Q: What surface does this binder cover, and what are the starting sequences?

A: It covers a patch of strands and loops on Mycoplasma bL27, a protein of the large ribosomal subunit. The design is a 63-residue minibinder that meets this patch with two helices and the loop preceding them. All structures and binding outcomes here come from computation, and none is a measurement.

Q: The target reads: MFDLQFFASKKGVGSTKNGRDSRPKYRGAKLSDGQFTNAGQIIYRQKGNVIYPGKNVGQGNDFTLFALKSGWVRYEPFGKGKKRVLVLENR

The starting binder reads: QEFPLYFYDPNGGPYSYEQFIKMLENWLEYLEGKDGDEYYEEMREVVREFIKEVKEKYEKLKQ

Folding the sequences together gives this model.
């Protein structure tokens, strides 16, 4: 079921947000360790290589990590002080 | 009739098919710069096949 933005077209109901900081929504893990992903899903958004691409994971110019195959997400250590994420086709 | 790609994060600004194809092509170019490793050969094929699938779906949606 596709969820159209019903709220976006409501008349004048801009939920007024205080002058506080914006909601964090562009960085961090979008899929957790052990979670299933489909090919093409975004796994992790970042500003630089906090997490590195592993097997079956690609990276865009904005450092976003995305799945190249369907499977299960796994985060693991990668060298000294680094982490990588990979997609396991089998459990 | 445009399906949002399930593979996009709506809160993070979903990618269009064209943007995703570009991301895949850029990644393939990176992998093509890596030689002599069976792993990179395998990953290049994975990316090439995925690009083909995405492009085929995109062409069908343009109707």
């Amino acid at each position: 079921m596709f969820d159209l933005q019903f709220f976006a077209s409501k008349k004048g109901v801009g939920s007024t947000k205080n002058g506080r900081d914006s909601r964090p929504k562009y960085r961090g893990a979008k899929l957790s360790d052990g979670q299933f992903t489909n090919a093409g899903q975004i796994i992790y958004r970042q500003k630089g290589n906090v997490i590195y691409p592993g097997k079956n994971v690609g990276q865009g110019n904005d450092f976003t990590l995305f799945a190249l195959k369907s499977g299960w997400v796994r985060y693991e250590p990668f060298g000294k002080g680094k982490k990588r994420v990979l997609v396991l086709e089998n459990r | 009739q445009e399906f949002p790609l399930y593979f996009y994060d709506p809160n993070g600004g979903p990618y269009s098919y064209e943007q995703f194809i570009k991301m895949l092509e850029n990644w393939l170019e990176y992998l093509e710069g890596k030689d002599g490793d069976e792993y990179y050969e395998e990953m290049r094929e994975v990316v090439r096949e995925f690009i083909k699938e995405v492009k085929e779906k995109y062409e069908k949606l343009k109707q």

Would Pro10Phe with Phe50Leu give me a better binder?

A: No, a far worse one is predicted. Binder Pro10, in the loop, has no lasting contact, while Phe50 in the second helix rests on target Ala39, Gly40 and Leu68. The variant has no reliable placement, so contacts cannot explain the loss. The starting sequence remains the working design.

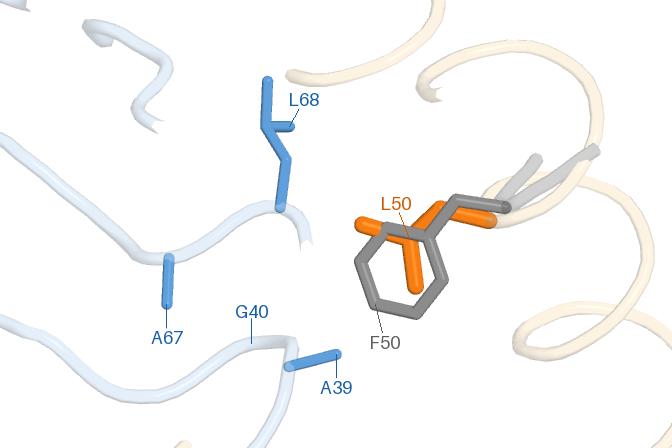
Phe50Leu near target Ala39, Gly40 and Leu68, with the old side chain gray, the new one orange and target residues blue. Here and below, any dashes link polar atoms that lie close in one sampled model; the discussion ignores those that don't recur across predictions.

Q: Does Gly12Gln with Gly13Val damage the interface?

A: Yes, predicted binding suffers badly, and no dependable pose emerges. Both loop glycines graze target Tyr26, and Gly12 also brushes target Lys25 and Arg45. Glycine allows backbone shapes that other residues resist, so the loop may need that freedom. The pair is dropped.

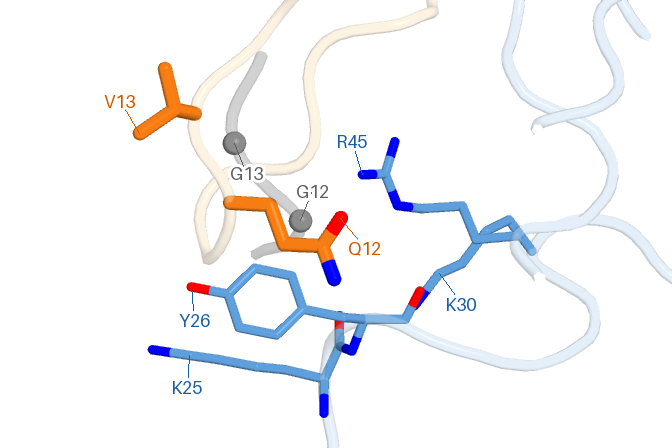
Gly12Gln and Gly13Val laid onto the earlier pose, near target Lys25, Tyr26 and Arg45.

Q: Does Tyr15Phe with Tyr39Pro favour or disfavour binding?

A: It strongly disfavours predicted binding, leaving the placement uncertain, and is discarded. Binder Tyr15 hydrogen bonds from the loop to target Asp62 and Thr64, and phenylalanine lacks its hydroxyl. Binder Tyr39 lies against target Lys55, and proline there could distort the second helix. Either might be responsible.

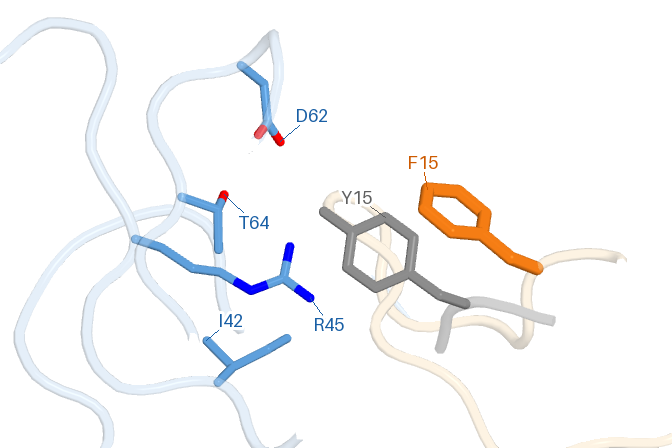
Tyr15Phe beside target Ile42, Arg45, Asp62 and Thr64.

Q: How would you characterise Tyr6Thr with Phe20Leu?

A: Predicted binding is severely impaired, so neither is kept. In the working design, loop residue Tyr6 leans on target Gln41, and Phe20 in the first helix covers target Gly40 and Phe66. Losing the rings may leave those surfaces poorly covered, but the variant gives no trustworthy pose to check.

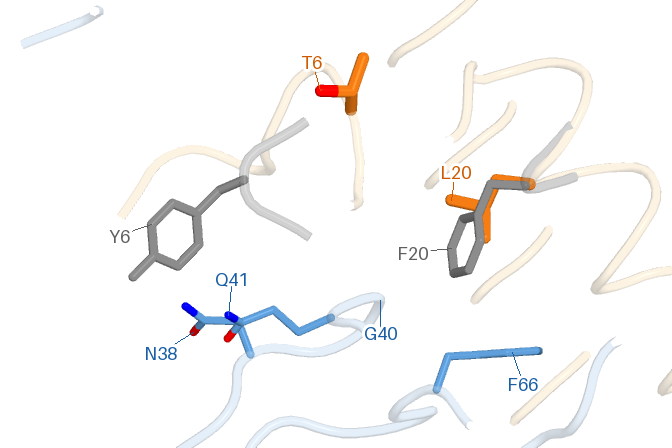
Tyr6Thr and Phe20Leu laid onto the earlier pose, near target Gly40, Gln41 and Phe66.

Q: After Glu42Met and Phe50Ser, does binding go down?

A: Yes, it drops steeply in the prediction, with no settled pose. Methionine cannot keep the salt bridge from binder Glu42, in the second helix, to target Lys55. Serine puts a small polar group where Phe50 covers nonpolar surface. Both are plausible costs, and the working design stays.

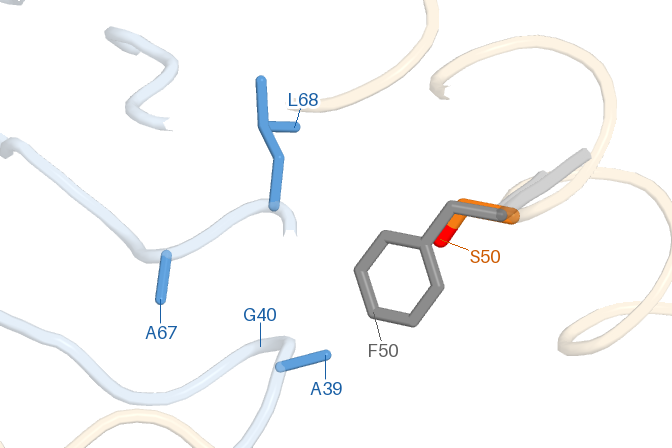
Phe50Ser laid onto the earlier pose, near target Ala39, Gly40 and Leu68.

Q: Would ordering Met43His with Phe50Val get me a better binder?

A: No, the prediction is much worse, and the pair is set aside. Binder Met43, in the second helix, only skims target Lys55, Asn56 and Leu68. Histidine is more rigid and polar, and valine at binder position 50 may be too short to reach the target. With no convincing pose, these remain guesses.

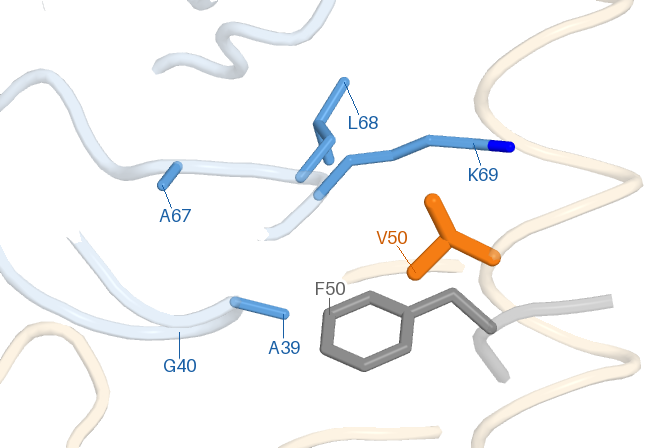
Phe50Val near target Ala39, Gly40, Leu68 and Lys69.

Q: Do Pro10Phe, Val47Thr and Phe50Leu together harm the interface?

A: No, predicted binding benefits, and this becomes the working design. The binder shifts: its Leu50 sits on target Ala39 and Leu68, and its Trp27 gains contact with Leu68. Phe10 makes no lasting contact, and Thr47, in the second helix, only grazes the Leu68 that valine rested against.

Only Val47Thr separates this from the first step, so it makes the difference in this combination. Threonine resembles valine in shape but carries a hydroxyl; the contacts don't reveal why that helps.

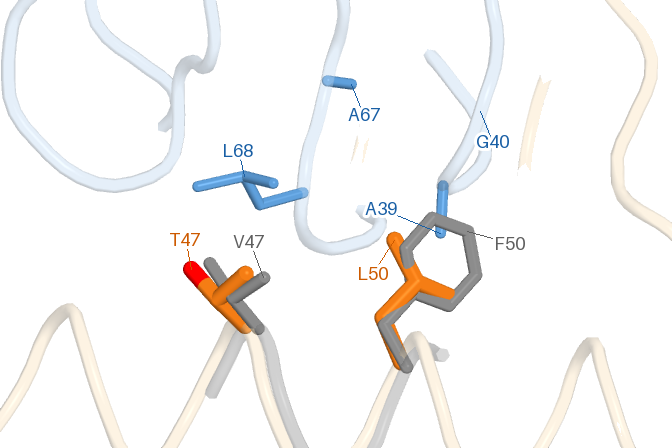
Phe50Leu and Val47Thr near target Ala39, Gly40 and Leu68.

Q: Is Phe7Pro with Leu24Val favourable or unfavourable?

A: It is predicted to favour binding, and both are carried forward. Pro7 gives up the loop's contact with target Gly40, while Val24 in the first helix keeps leucine's contact with target Phe66. As the pose adjusts, binder Met23 reaches target Gly60, Thr47 settles against Leu68, and Leu50 reaches Gly40, although binder Tyr39 loses a hydrogen bond to the backbone of Lys55. Smaller side chains may let the helices seat more snugly, but neither mutation can be credited alone.

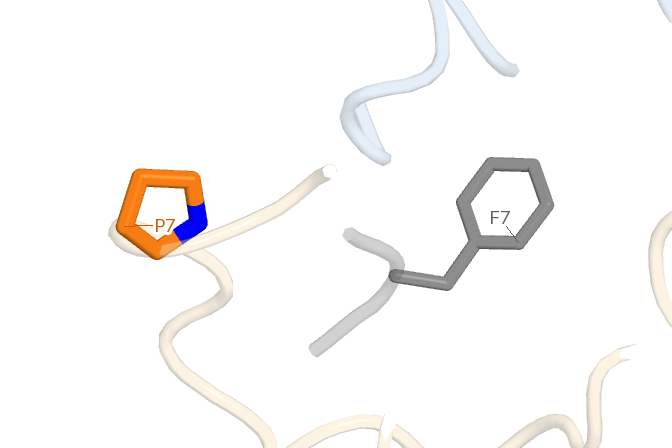
Phe7Pro, with the old binder laid onto the new pose and no target residue close enough to draw.

Q: What is the outcome of Phe20Arg with Met43Asp?

A: Modelled binding is heavily impaired, and the pair is rejected. Arg20 loses the ring's hold on target Gly40 and Phe66. Asp43 stays against target Lys55, meets Leu68 and hydrogen bonds to the backbone of Asn56. But the binder moves, and its loop loses contacts with target Gln41, Ile42 and Thr64. A charged residue seems a poor match for the nonpolar surface beneath binder position 20.

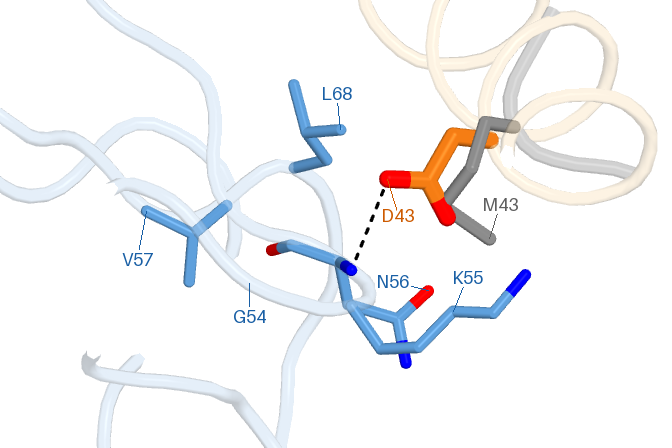
Met43Asp beside target Lys55, Asn56 and Leu68.

Q: Does binding fall after Asn11Gln and Gly36Asp?

A: No, it is predicted to rise, and this is now the working design. Binder Asn11 just brushes target Pro24, and neither new residue, both in loops, holds any contact. The shifted pose even separates binder Tyr6 from target Gln41, and binder Pro14 from Ile42. The contacts don't explain the gain.

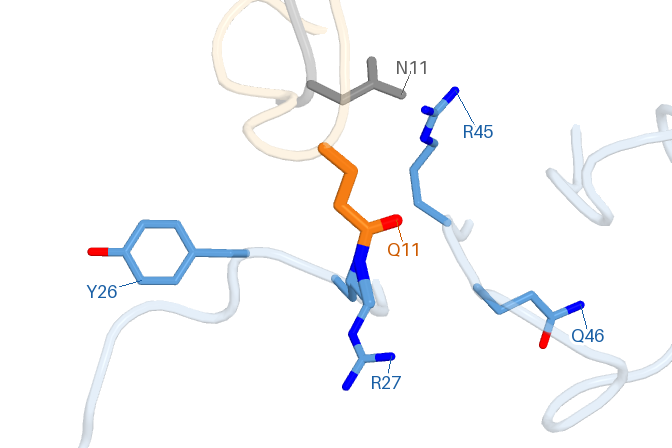
Asn11Gln, with the old binder laid onto the new pose, near target Tyr26, Arg27, Arg45 and Gln46.

Q: Would Leu50Phe with Glu53Met give me a better binder?

A: No, a worse one is expected, so neither stays. Phe50 touches the same target residues as leucine: Ala39, Gly40, Phe66 and Leu68. Met53, further along the helix, grazes target Ala39 as glutamate does. The pose shifts, adding contacts from binder Pro7 and Tyr39, but binder Tyr15 leaves target Ile42, Phe20 leaves Gly40, and Trp27 leaves Leu68. The larger ring may be displacing its neighbours.

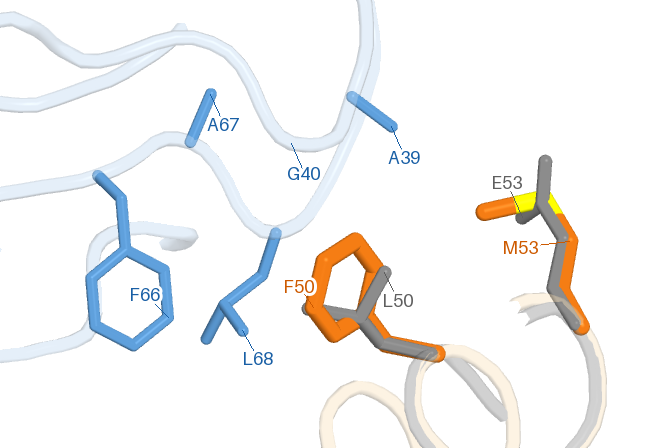
Leu50Phe and Glu53Met, with the old binder laid onto the new pose, near target Ala39, Gly40, Phe66 and Leu68.

Q: Is the interface damaged by Phe20Tyr, Met23Asp and Tyr39Trp?

A: Yes, predicted binding suffers greatly, and all are dropped. Tyr20 keeps target Phe66 and hydrogen bonds to the backbone of Gly40, while Trp39 still rests on target Lys55. Asp23, in the first helix, keeps target Gly60 but loses methionine's contact with Phe66 and brings negative charge close to target Asp62. Binder Tyr15 also loses its bond to Thr64. Charge repulsion is a likely contributor, though it is not isolated.

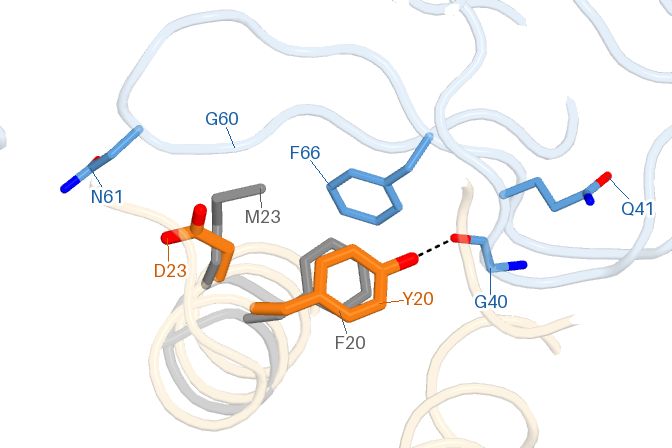
Met23Asp and Phe20Tyr, with the old binder laid onto the new pose, near target Gly40, Gly60 and Phe66.

Q: Do Leu5Val, Tyr15Leu and Leu50Met favour or disfavour binding?

A: They sharply disfavour it in the prediction and are not kept. In the working design, Tyr15 lies against target Ile42 and Thr64 and hydrogen bonds to Arg45, Asp62 and Thr64. Leucine retains none of this, which is probably the main cost. Binder Val5 and Met50 also lose touch with target Gly40, and binder Phe20 slips off Phe66.

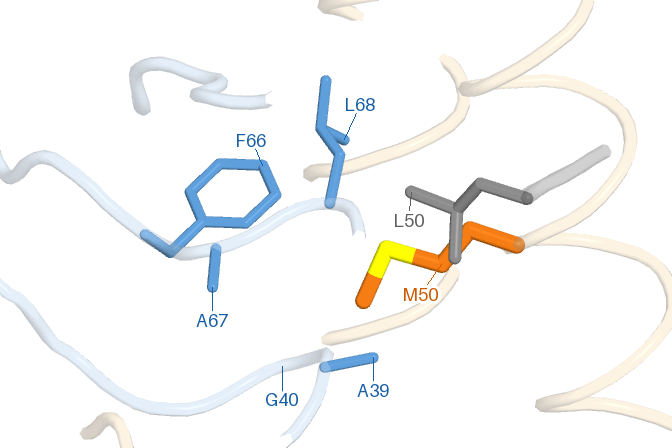
Leu50Met near target Ala39, Gly40, Phe66 and Leu68.

Q: How would you characterise Leu5Asn, Tyr6Asp and Tyr8Gln?

A: Predicted binding is essentially unchanged, and the working design stands. Asn5 loses a faint contact with target Gly40, Asp6 is as detached as the tyrosine it replaces, and Gln8 just brushes target Lys30. This stretch of the binder's loop hardly engages the target, which may be why it accepts polar residues.

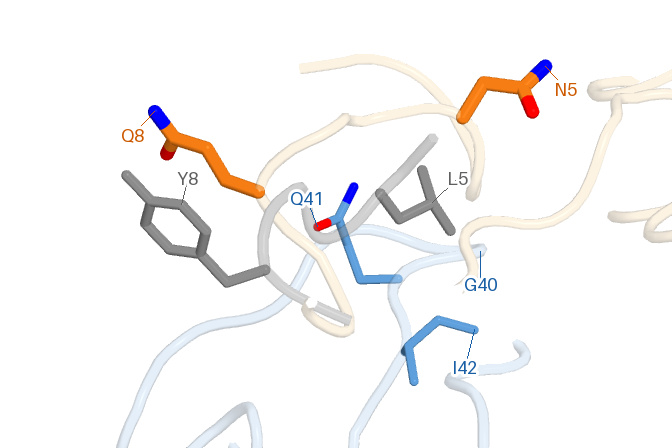
Tyr8Gln and Leu5Asn near target Gly40, Gln41 and Ile42.

Q: Does binding go down with Tyr8Glu, Phe10Leu and Phe20Lys?

A: Yes, it is predicted to fall, so they are discarded. Binder positions 8 and 10 hold no contact before or after. Lys20 loses target Gly40 and Phe66, as arginine does, which again suggests that this spot needs a nonpolar surface.

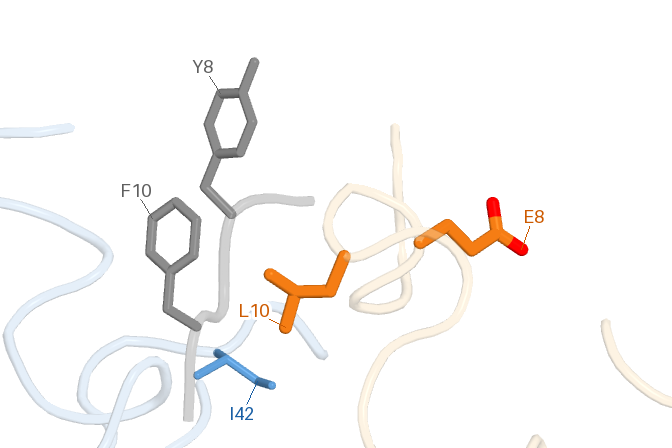
Tyr8Glu and Phe10Leu, with the old binder laid onto the new pose, near target Ile42.

Q: Would I get a better binder from Gln11Asn with Met43Gln?

A: No, the prediction is an equivalent binder, so the working design stays. Binder position 11 remains clear of the target. Where Met43 leans on target Lys55 and Asn56, glutamine keeps Lys55 and hydrogen bonds to Asn56, including its backbone. However, binder Glu42 loses its salt bridge with Lys55, so the gain and loss may cancel.

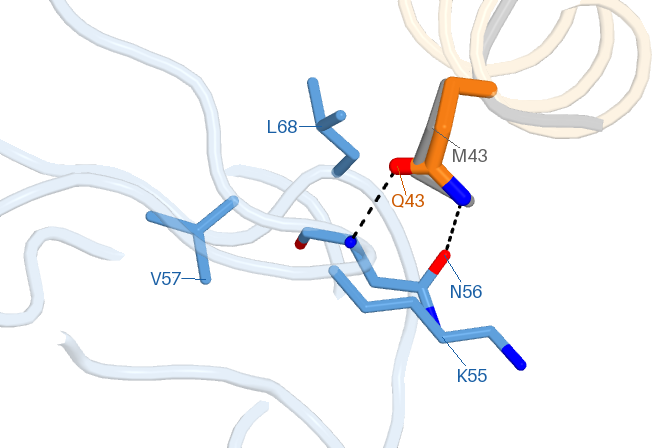
Met43Gln, with the old binder laid onto the new pose, beside target Lys55, Asn56 and Leu68.

Q: Does Leu5Met with Met23Ala hurt the interface?

A: Yes, modelled binding suffers, and neither is adopted. Met5 loses a marginal contact with target Gly40. Binder Met23 spans target Gly60 and Phe66, whereas alanine only skims Phe66. The pose moves, and binder Tyr15 loses its contact with Ile42 and its bond to Thr64. Methionine's length probably helps seat this side of the binder.

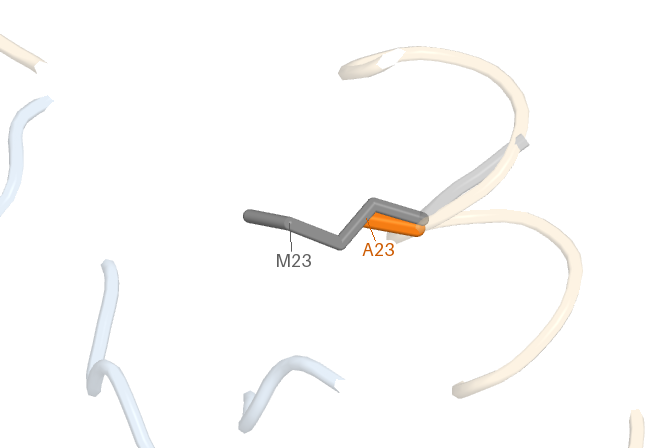
Met23Ala, with the old binder laid onto the new pose and no target residue close enough to draw.

Q: Does Tyr8Pro with Phe10Tyr favour or disfavour binding?

A: It is predicted to do neither, and the working design is retained. The pose shifts, but binder Pro8 merely brushes target Gln41, and Tyr10 stays as detached as phenylalanine. These loop side chains appear to contribute little directly.

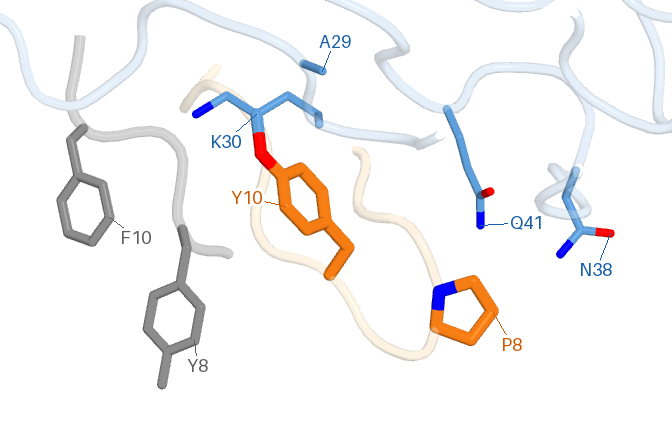
Tyr8Pro and Phe10Tyr, with the old binder laid onto the new pose, near target Lys30, Asn38 and Gln41.

Q: What is the outcome of Phe10Pro with Trp27Tyr?

A: Predicted binding is impaired, and the pair is left out. Binder position 10 still makes no lasting contact. Trp27, in the first helix, spreads across target Pro53, Gly58, Gln59 and Leu68. Tyrosine hydrogen bonds to the backbone of target Val57 but loses Pro53, and new contacts from binder Pro14 and Met43 don't compensate. Tryptophan's broader ring may fit better, though proline could also affect the loop.

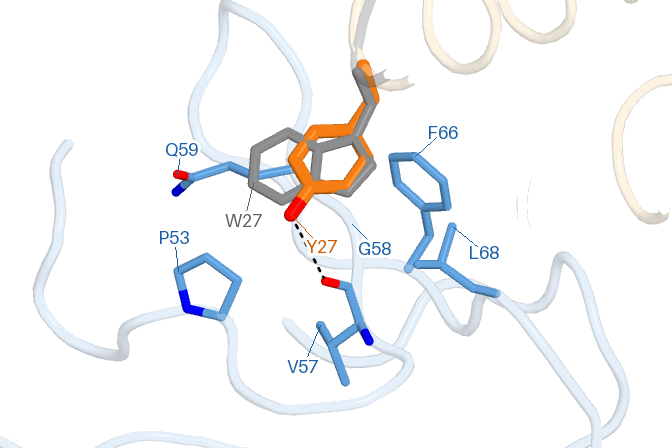
Trp27Tyr among target Pro53, Val57, Gly58, Gln59 and Leu68.

Q: Which design comes out best?

A: The one carrying Phe7Pro, Pro10Phe, Asn11Gln, Leu24Val, Gly36Asp, Val47Thr and Phe50Leu. It is predicted to bind far better than the start, with a confidently modelled interface.

Its sequence is: QEFPLYPYDFQGGPYSYEQFIKMVENWLEYLEGKDDDEYYEEMREVTRELIKEVKEKYEKLKQ

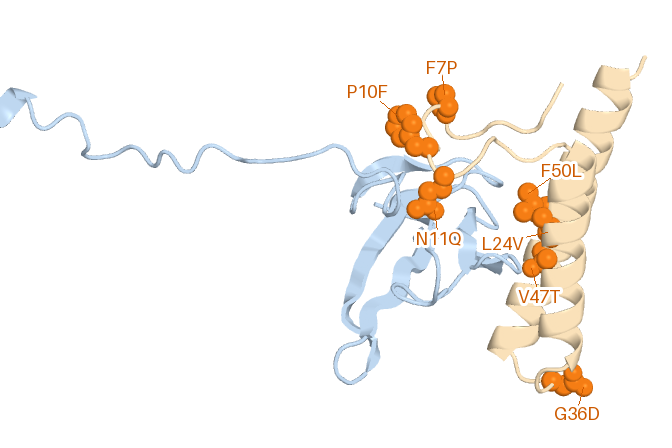
The final complex, with the target pale blue, the binder pale orange and side chains that differ from the start as orange spheres.

Q: What does this target want from a binder?

A: The predictions favour a well-fitted nonpolar face over target Gly40, Phe66 and Leu68. The binder's first helix supplies an aromatic Phe20, a long Met23, a compact Val24 and a broad Trp27, which reaches target Pro53. The second supplies Val46 and Thr47 against Leu68, and a medium-sized Leu50 that extends to Ala39.

Around that core, they favour binder Tyr15, whose ring and hydroxyl engage target Ile42, Arg45, Asp62 and Thr64. Binder Tyr39, Met43 and the acidic Glu42 gather around target Lys55, with glutamine tolerated at position 43. Binder positions 5, 6 and 8 accept polar replacements.

Variants are predicted to fare worse when they put positive charge at binder position 20, shorten Met23 or make it acidic near target Asp62, shrink Trp27, or replace Tyr15 or the glycines at 12 and 13. Those mutations all come in groups, so each individual cause is an inference. Extra hydrogen bonds do not raise predicted binding in variants that also give up existing contacts.